Reading the interface between a minibinder and a Burkholderiales DNA-binding protein

How does a small protein grip a surface where greasy side chains lie among hydroxyls, charges and exposed backbone? It must cover the nonpolar parts while replacing the hydrogen bonds that polar groups lose as water leaves. That is the problem posed by a site made mostly of strands and loops on our target, a DNA-binding protein from Burkholderiales.

The target sequence is: MLEKSDSKRGQAVSDSSLSGSNAGPEKIYLDALEKGIWQIQSCTECRKAIFYPRNVCPHCGGTALSWIAPSGNGTVYSSSTIHRSQEHGGDYNVSLIDLDEGARMMSTVLGCAPLDVKIGMPVKARIDSSATQPRVVFDVVEVGK

The 63-residue binder starts as: QNEIFFFQFFWEEVKDSKGNLIIIIHAIFRTSDKEERKNIKKAVYEMAKQRGENAYILIQFRQ

Predicted complex (target, then binder):
Amino acid sequence: MLEKSDSKRGQAVSDSSLSGSNAGPEKIYLDALEKGIWQIQSCTECRKAIFYPRNVCPHCGGTALSWIAPSGNGTVYSSSTIHRSQEHGGDYNVSLIDLDEGARMMSTVLGCAPLDVKIGMPVKARIDSSATQPRVVFDVVEVGK
Amino acid sequence: QNEIFFFQFFWEEVKDSKGNLIIIIHAIFRTSDKEERKNIKKAVYEMAKQRGENAYILIQFRQ
């Protein structure tokens, strides 16, 4: 349960050491990505899609969650650019993406300059395995495709 | 040193004791660069404000 306090000392270190006897939903998600499989959760009680992986539905409090394969289609909900020096890799986009399934996730949008990503743009997910840990990223979908 | 950032995003809706909707946004980034961390904070707050969300934003950085 989240703290009700308004404290912004959210320099919280993950306390995963308390519960590690079963593979948690985050590990299941990341292990699937290593195999090239992208899956998110859906609540079997309220039928709403869920992201980030977790044990309890944030919409209804149900605990019966299932894994689904999302379509990969989404829409930019909000977007900004993170400025970074060229020697560290240059600027990159950060966006909130509304998946067609209803979940919202943070990711990066590729296929145009970071500043050219606009609210309302259609995007398509893919797994990016170019780094040490795979991640889902989104490409801009051209209109008329 | 080809830094690949890593995002984890956690969105949760909760009600306070008065029934007001509060949206909690957790964002996790992997970077040790102090300037990038500052710019990440700015960008995440800008994204939250674009849609007028009444939200508490918690940003965590991992090595």

All structures and binding effects here are computed, not measured. Each trial changes the reference, meaning the best binder so far, and is judged against it.

Q: Binder Ile4, in a loop, only grazes target Arg135. What does p.Ile4Pro do?

A: It is predicted to be tolerated, and the reference stays. Proline finds no lasting partner, but there was probably little to lose.

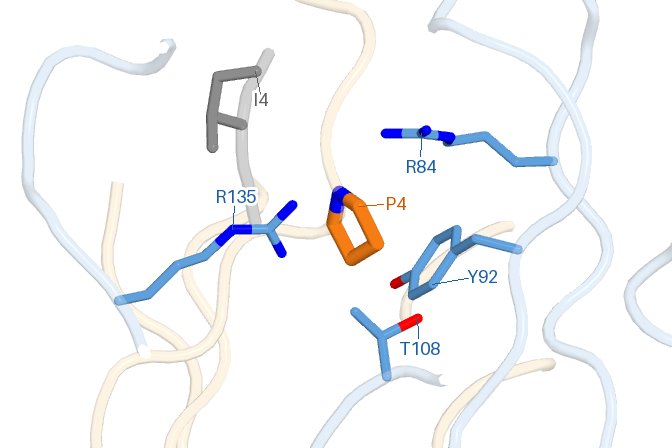
The p.Ile4Pro change near target Arg84, Tyr92 and Arg135, with the old side chain gray, the new one orange and target residues blue. In every panel, a dashed line is a polar contact in that particular model; the text follows the consensus of the predictions, so the two can differ.

Q: On the binder helix, Glu36 touches target Arg84 and hydrogen-bonds to Tyr92, while Met47 covers target Ser78 to Ser80, Val94 and Ser95. How does p.Glu36Gln/p.Met47Tyr fare?

A: It ranks far lower and is dropped. No reliable binding arrangement emerges. Lost charge or crowding by the ring could be responsible, but the two cannot be separated.

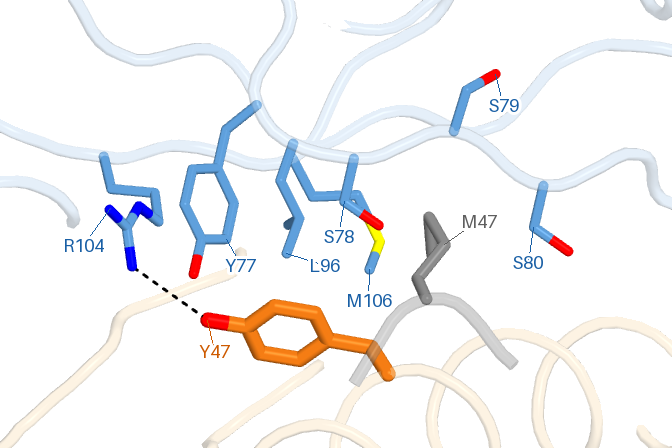
The p.Met47Tyr change near target Ser78, Leu96 and Met106.

Q: Binder loop residue Glu53 hydrogen-bonds to target Tyr77. What follows the charge reversal p.Glu53Arg?

A: The ranking hardly moves, so the reference stands. The binder shifts and arginine only brushes Tyr77, suggesting that the bond is dispensable.

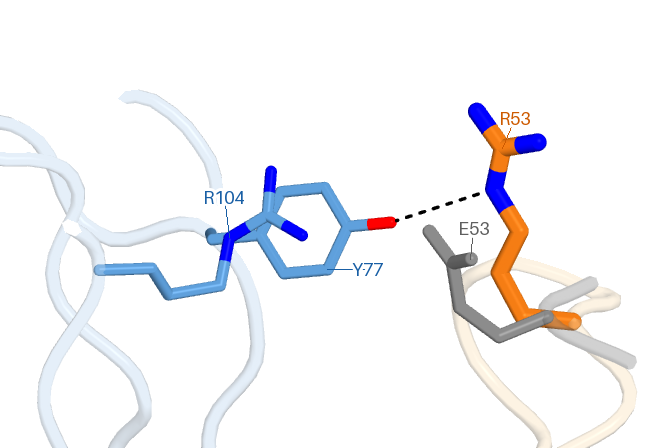
The p.Glu53Arg change beside target Tyr77 and Arg104.

Q: Phe5, on the binder's first strand, has no consistent partner. What about p.Phe5Leu?

A: This is predicted to be tolerated, but is not kept. Leucine skims target Ala131, Gln133 and Arg135, apparently too lightly to matter.

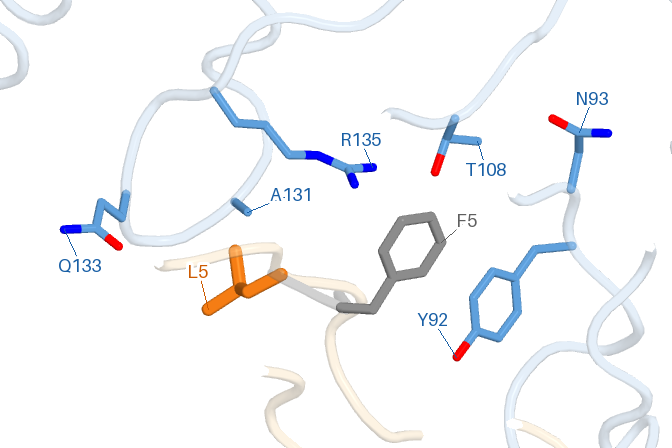
The p.Phe5Leu change near target Ala131, Gln133 and Arg135.

Q: On the same strand, Phe9 shares a backbone hydrogen bond with target Tyr52 and lies against Leu96, Arg104, Met105 and Met106. What comes of p.Phe9Leu?

A: The design is predicted to bind more tightly and becomes the reference. Leucine touches only Tyr52, but binder Glu3, Phe6 and Gln8 gain contacts with target Thr132, Thr108 and Met105, respectively. Removing the ring may let the strand settle more favorably.

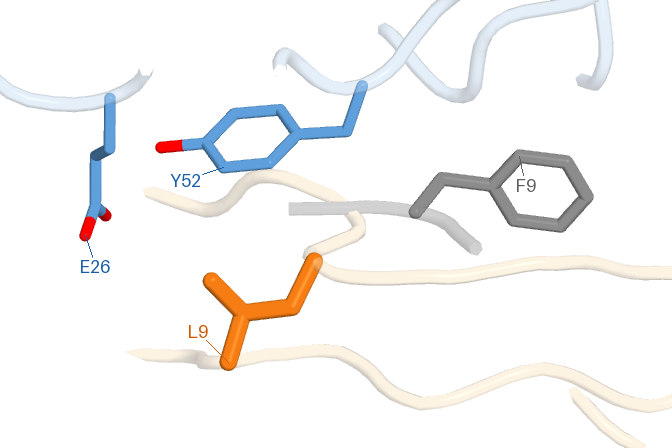
The p.Phe9Leu change with target Glu26 and Tyr52.

Q: Nearby, binder Phe7 rests against target Tyr52. How does p.Phe7His compare?

A: It ranks higher and is carried forward. Histidine keeps the contact and adds a hydrogen bond to Tyr52. A polar ring plausibly suits a partner that is itself both aromatic and polar.

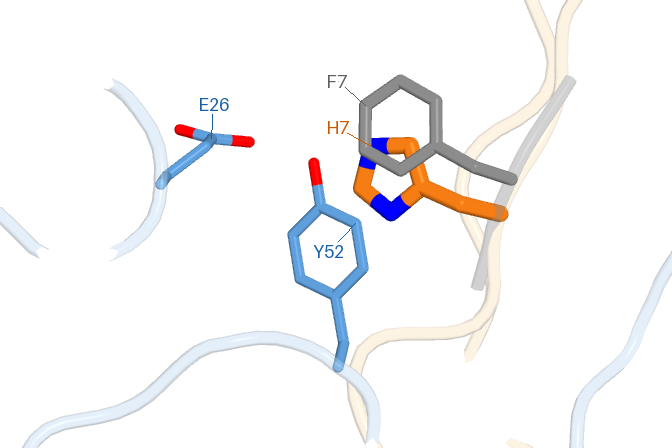
The p.Phe7His change with target Glu26 and Tyr52.

Q: Binder Phe5 now leans on target Gln133 and Arg135. What happens with p.Phe5Ala?

A: The change is predicted to be strongly damaging and is discarded. The binder moves, the alanine backbone bonds to target Arg84, and binder residues 2 to 4 lose contacts. The ring may help position this end of the chain.

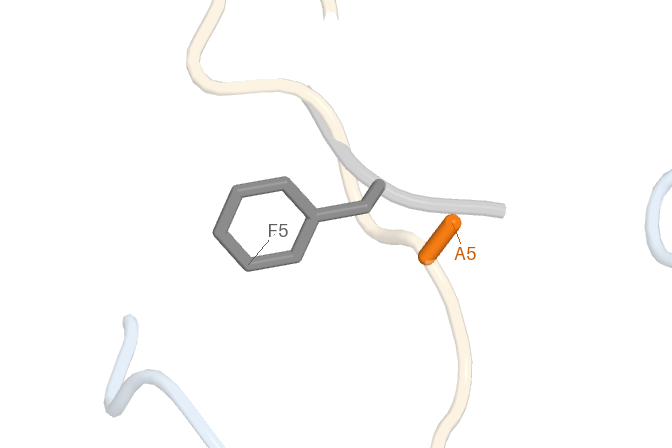
The site of p.Phe5Ala, with no target residue close enough to draw.

Q: Binder Met47 reaches from the helix to target Ser78, Ser79, Val94, Ser95, Leu96 and Met106. What is the effect of p.Met47Ala?

A: The variant is predicted to bind far more weakly, so methionine stays. Only the backbone bond to Ser78 survives at this position, and the binder shifts. A methyl group is probably too short to fill the space.

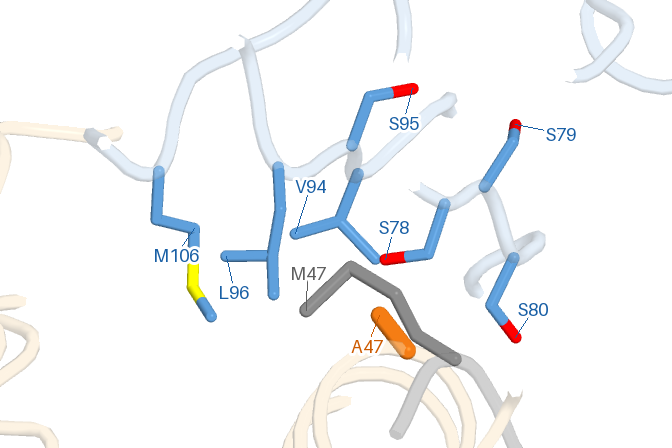
The p.Met47Ala change among target Ser78, Val94, Leu96 and Met106.

Q: Ala27, on the binder's second strand, meets target Met106. Where does p.Ala27Leu rank?

A: Far lower, and alanine is retained. Leucine still meets Met106, but binder Asn2 and Ile4 lose backbone bonds to the target. The added bulk may wedge the surfaces apart.

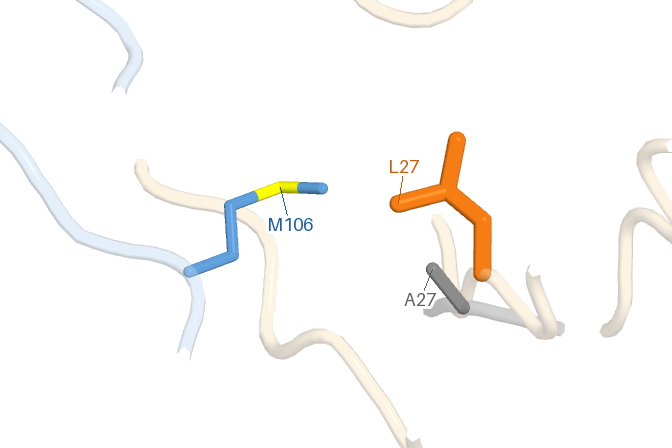
The p.Ala27Leu change beside target Met106.

Q: On the binder's first strand, Phe10 hardly reaches target Arg54, and Trp11 lies against target Arg104. What does p.Phe10Trp/p.Trp11Tyr bring?

A: The pair is predicted to be advantageous and enters the reference. Trp10 covers target Arg54 and Pro58, while Tyr11 contacts target Leu96 and Arg104, hydrogen-bonding to the latter. The broader ring, the new bond or both could explain the gain.

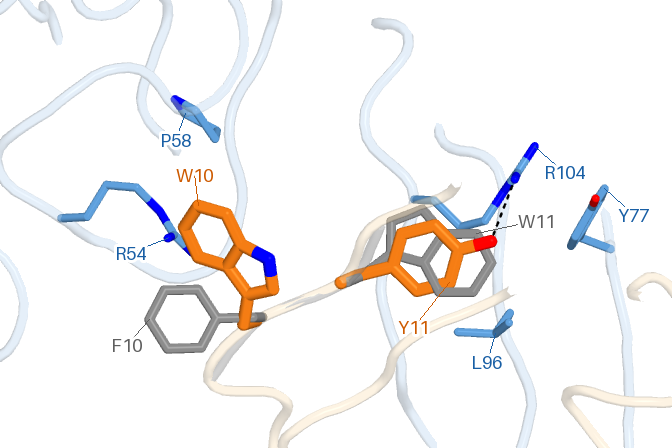
The p.Phe10Trp/p.Trp11Tyr changes with target Arg54, Pro58, Leu96 and Arg104.

Q: Binder Ile4 now touches target Arg84, Tyr92 and Arg135, with a backbone bond to the last. Binder Gln8 hydrogen-bonds to the target backbone at Phe51, Arg104 and Met106. What of p.Ile4Pro/p.Gln8Glu?

A: It ranks much lower and is set aside. Pro4 retains only Arg84, and Glu8 keeps its bond to Met106 alone. Proline lacks a backbone NH and glutamate lacks glutamine's side-chain donor, so either could contribute. Proline's earlier tolerance came when position 4 was scarcely engaged.

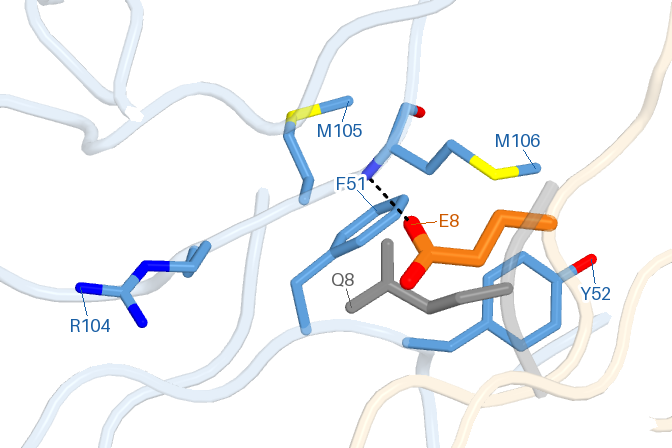
The p.Gln8Glu change near target Phe51, Arg104 and Met106.

Q: Phe29, on the binder's second strand, sits against target Ile82 and Met106. How does p.Phe29Thr turn out?

A: It is predicted to be severely damaging, and phenylalanine stays. Threonine makes no stable contact and the binder moves, probably because a short polar group cannot span these greasy residues.

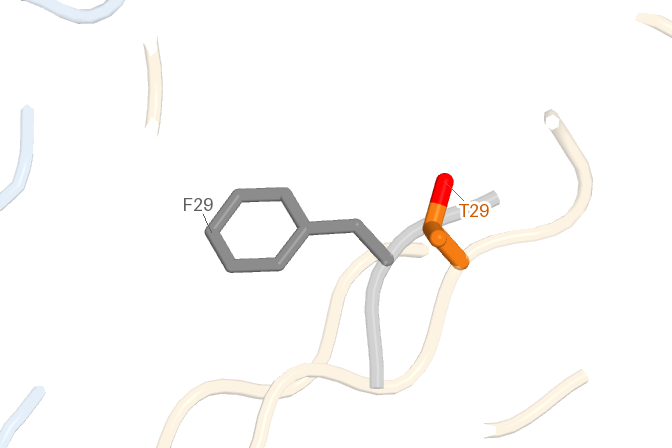
The site of p.Phe29Thr, with no target residue near enough to show.

Q: Binder loop residue Glu3 touches target Ala131 and hydrogen-bonds to Thr132, while binder Phe5 still meets target Gln133 and Arg135. What results from p.Glu3Pro/p.Phe5Ala?

A: The pair is predicted to be tolerated, leaving the reference unchanged. Ala5 just grazes Arg135, but Pro3 nestles against target Tyr92, Thr108 and Leu110 and bonds through its backbone to Arg135. These contacts may offset the missing ring, although the reference has also changed since p.Phe5Ala was tried alone.

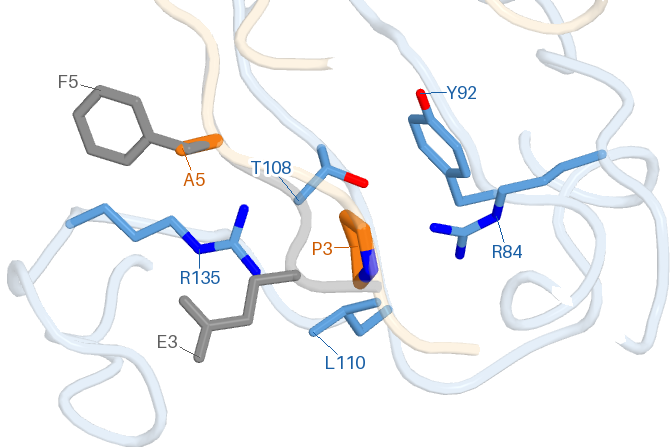
The p.Glu3Pro/p.Phe5Ala changes near target Tyr92, Thr108, Leu110 and Arg135.

Q: Arg30, on the binder's second strand, hydrogen-bonds to target Gln133. What does p.Arg30Phe do?

A: The design is predicted to bind more weakly and is not kept. Phenylalanine finds no steady partner, and some first-strand contacts disappear. Its inability to replace the hydrogen bond is a likely cause.

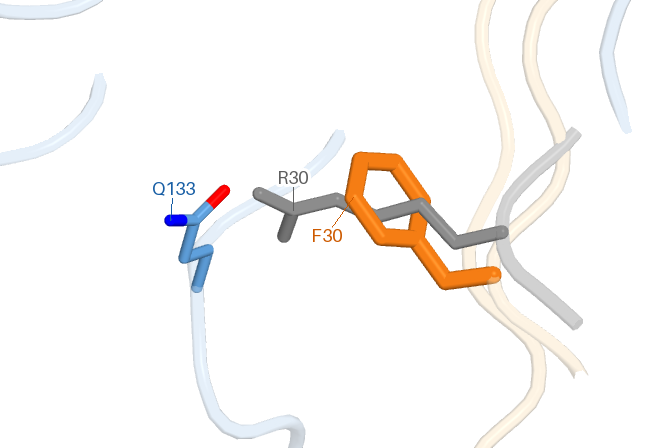
The p.Arg30Phe change beside target Gln133.

Q: Binder helix residue Arg51 lies along target Tyr77 and Ile119 and bonds to the Tyr77 backbone. How does p.Arg51Leu compare?

A: It ranks far lower, so arginine remains. Leucine touches target Tyr77 and Leu96 but loses the bond, and binder His7 loses its bond to target Tyr52. Nonpolar contact alone seems insufficient here.

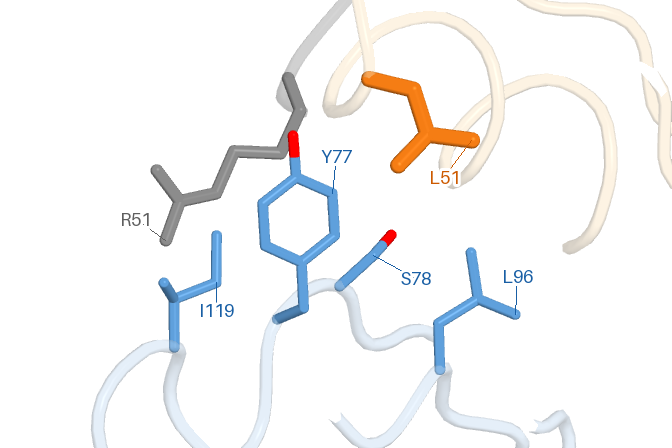
The p.Arg51Leu change with target Tyr77, Leu96 and Ile119.

Q: Binder strand residue Phe6 contacts target Tyr92, Val94 and Met106 to Thr108, while binder loop residue Asp33 skims target His88. What follows p.Phe6Tyr/p.Asp33Glu?

A: The variant is predicted to bind much more weakly and is dropped. Glu33 settles against His88, but Tyr6 holds no lasting contact. Burying a hydroxyl may be costly there, though neither change is tested alone.

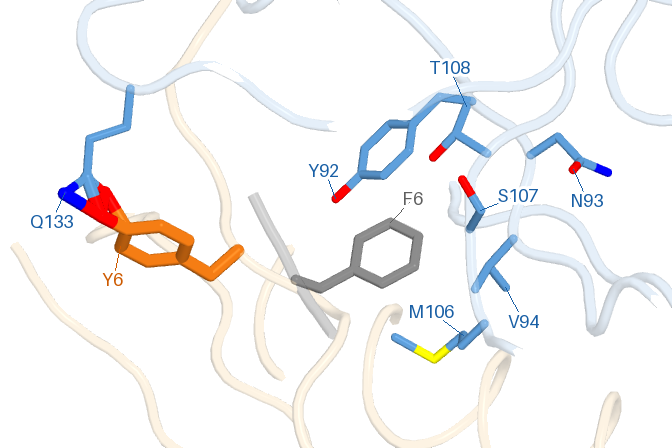
The p.Phe6Tyr change near target Tyr92, Val94, Met106 and Thr108.

The best design carries p.Phe7His/p.Phe9Leu/p.Phe10Trp/p.Trp11Tyr and ranks far higher than the start, with a confidently predicted interface.

Its sequence is: QNEIFFHQLWYEEVKDSKGNLIIIIHAIFRTSDKEERKNIKKAVYEMAKQRGENAYILIQFRQ

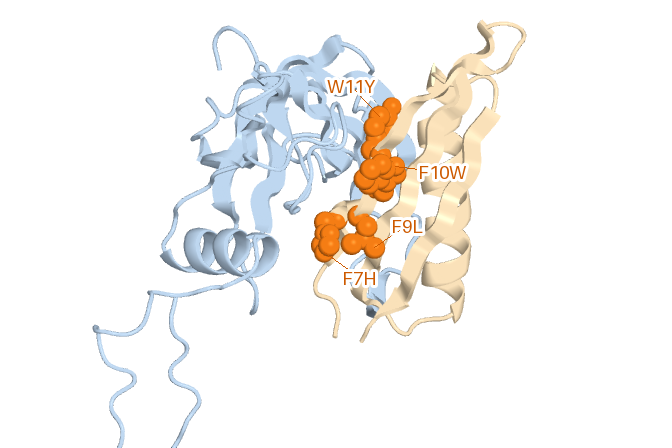
The final complex, with the target pale blue, the binder pale orange and side chains that differ from the start as orange spheres.

What does this target want? The predictions favor nonpolar cover around target Ile82, Val94 and Met106, supplied by the binder's long Met47, aromatic Phe29, small Ala27 and probably Phe6. Along the binder's first strand, they favor a polar ring at 7, leucine over phenylalanine at 9, and tryptophan with tyrosine at 10 and 11. They also favor hydrogen-bond donors at binder positions 30 and 51, and possibly 8.

The models argue against shrinking binder residues 29 or 47, enlarging 27, or replacing the arginines at 30 and 51 with greasy side chains. Position 5 appears to need some bulk unless a neighbor supplies other contacts.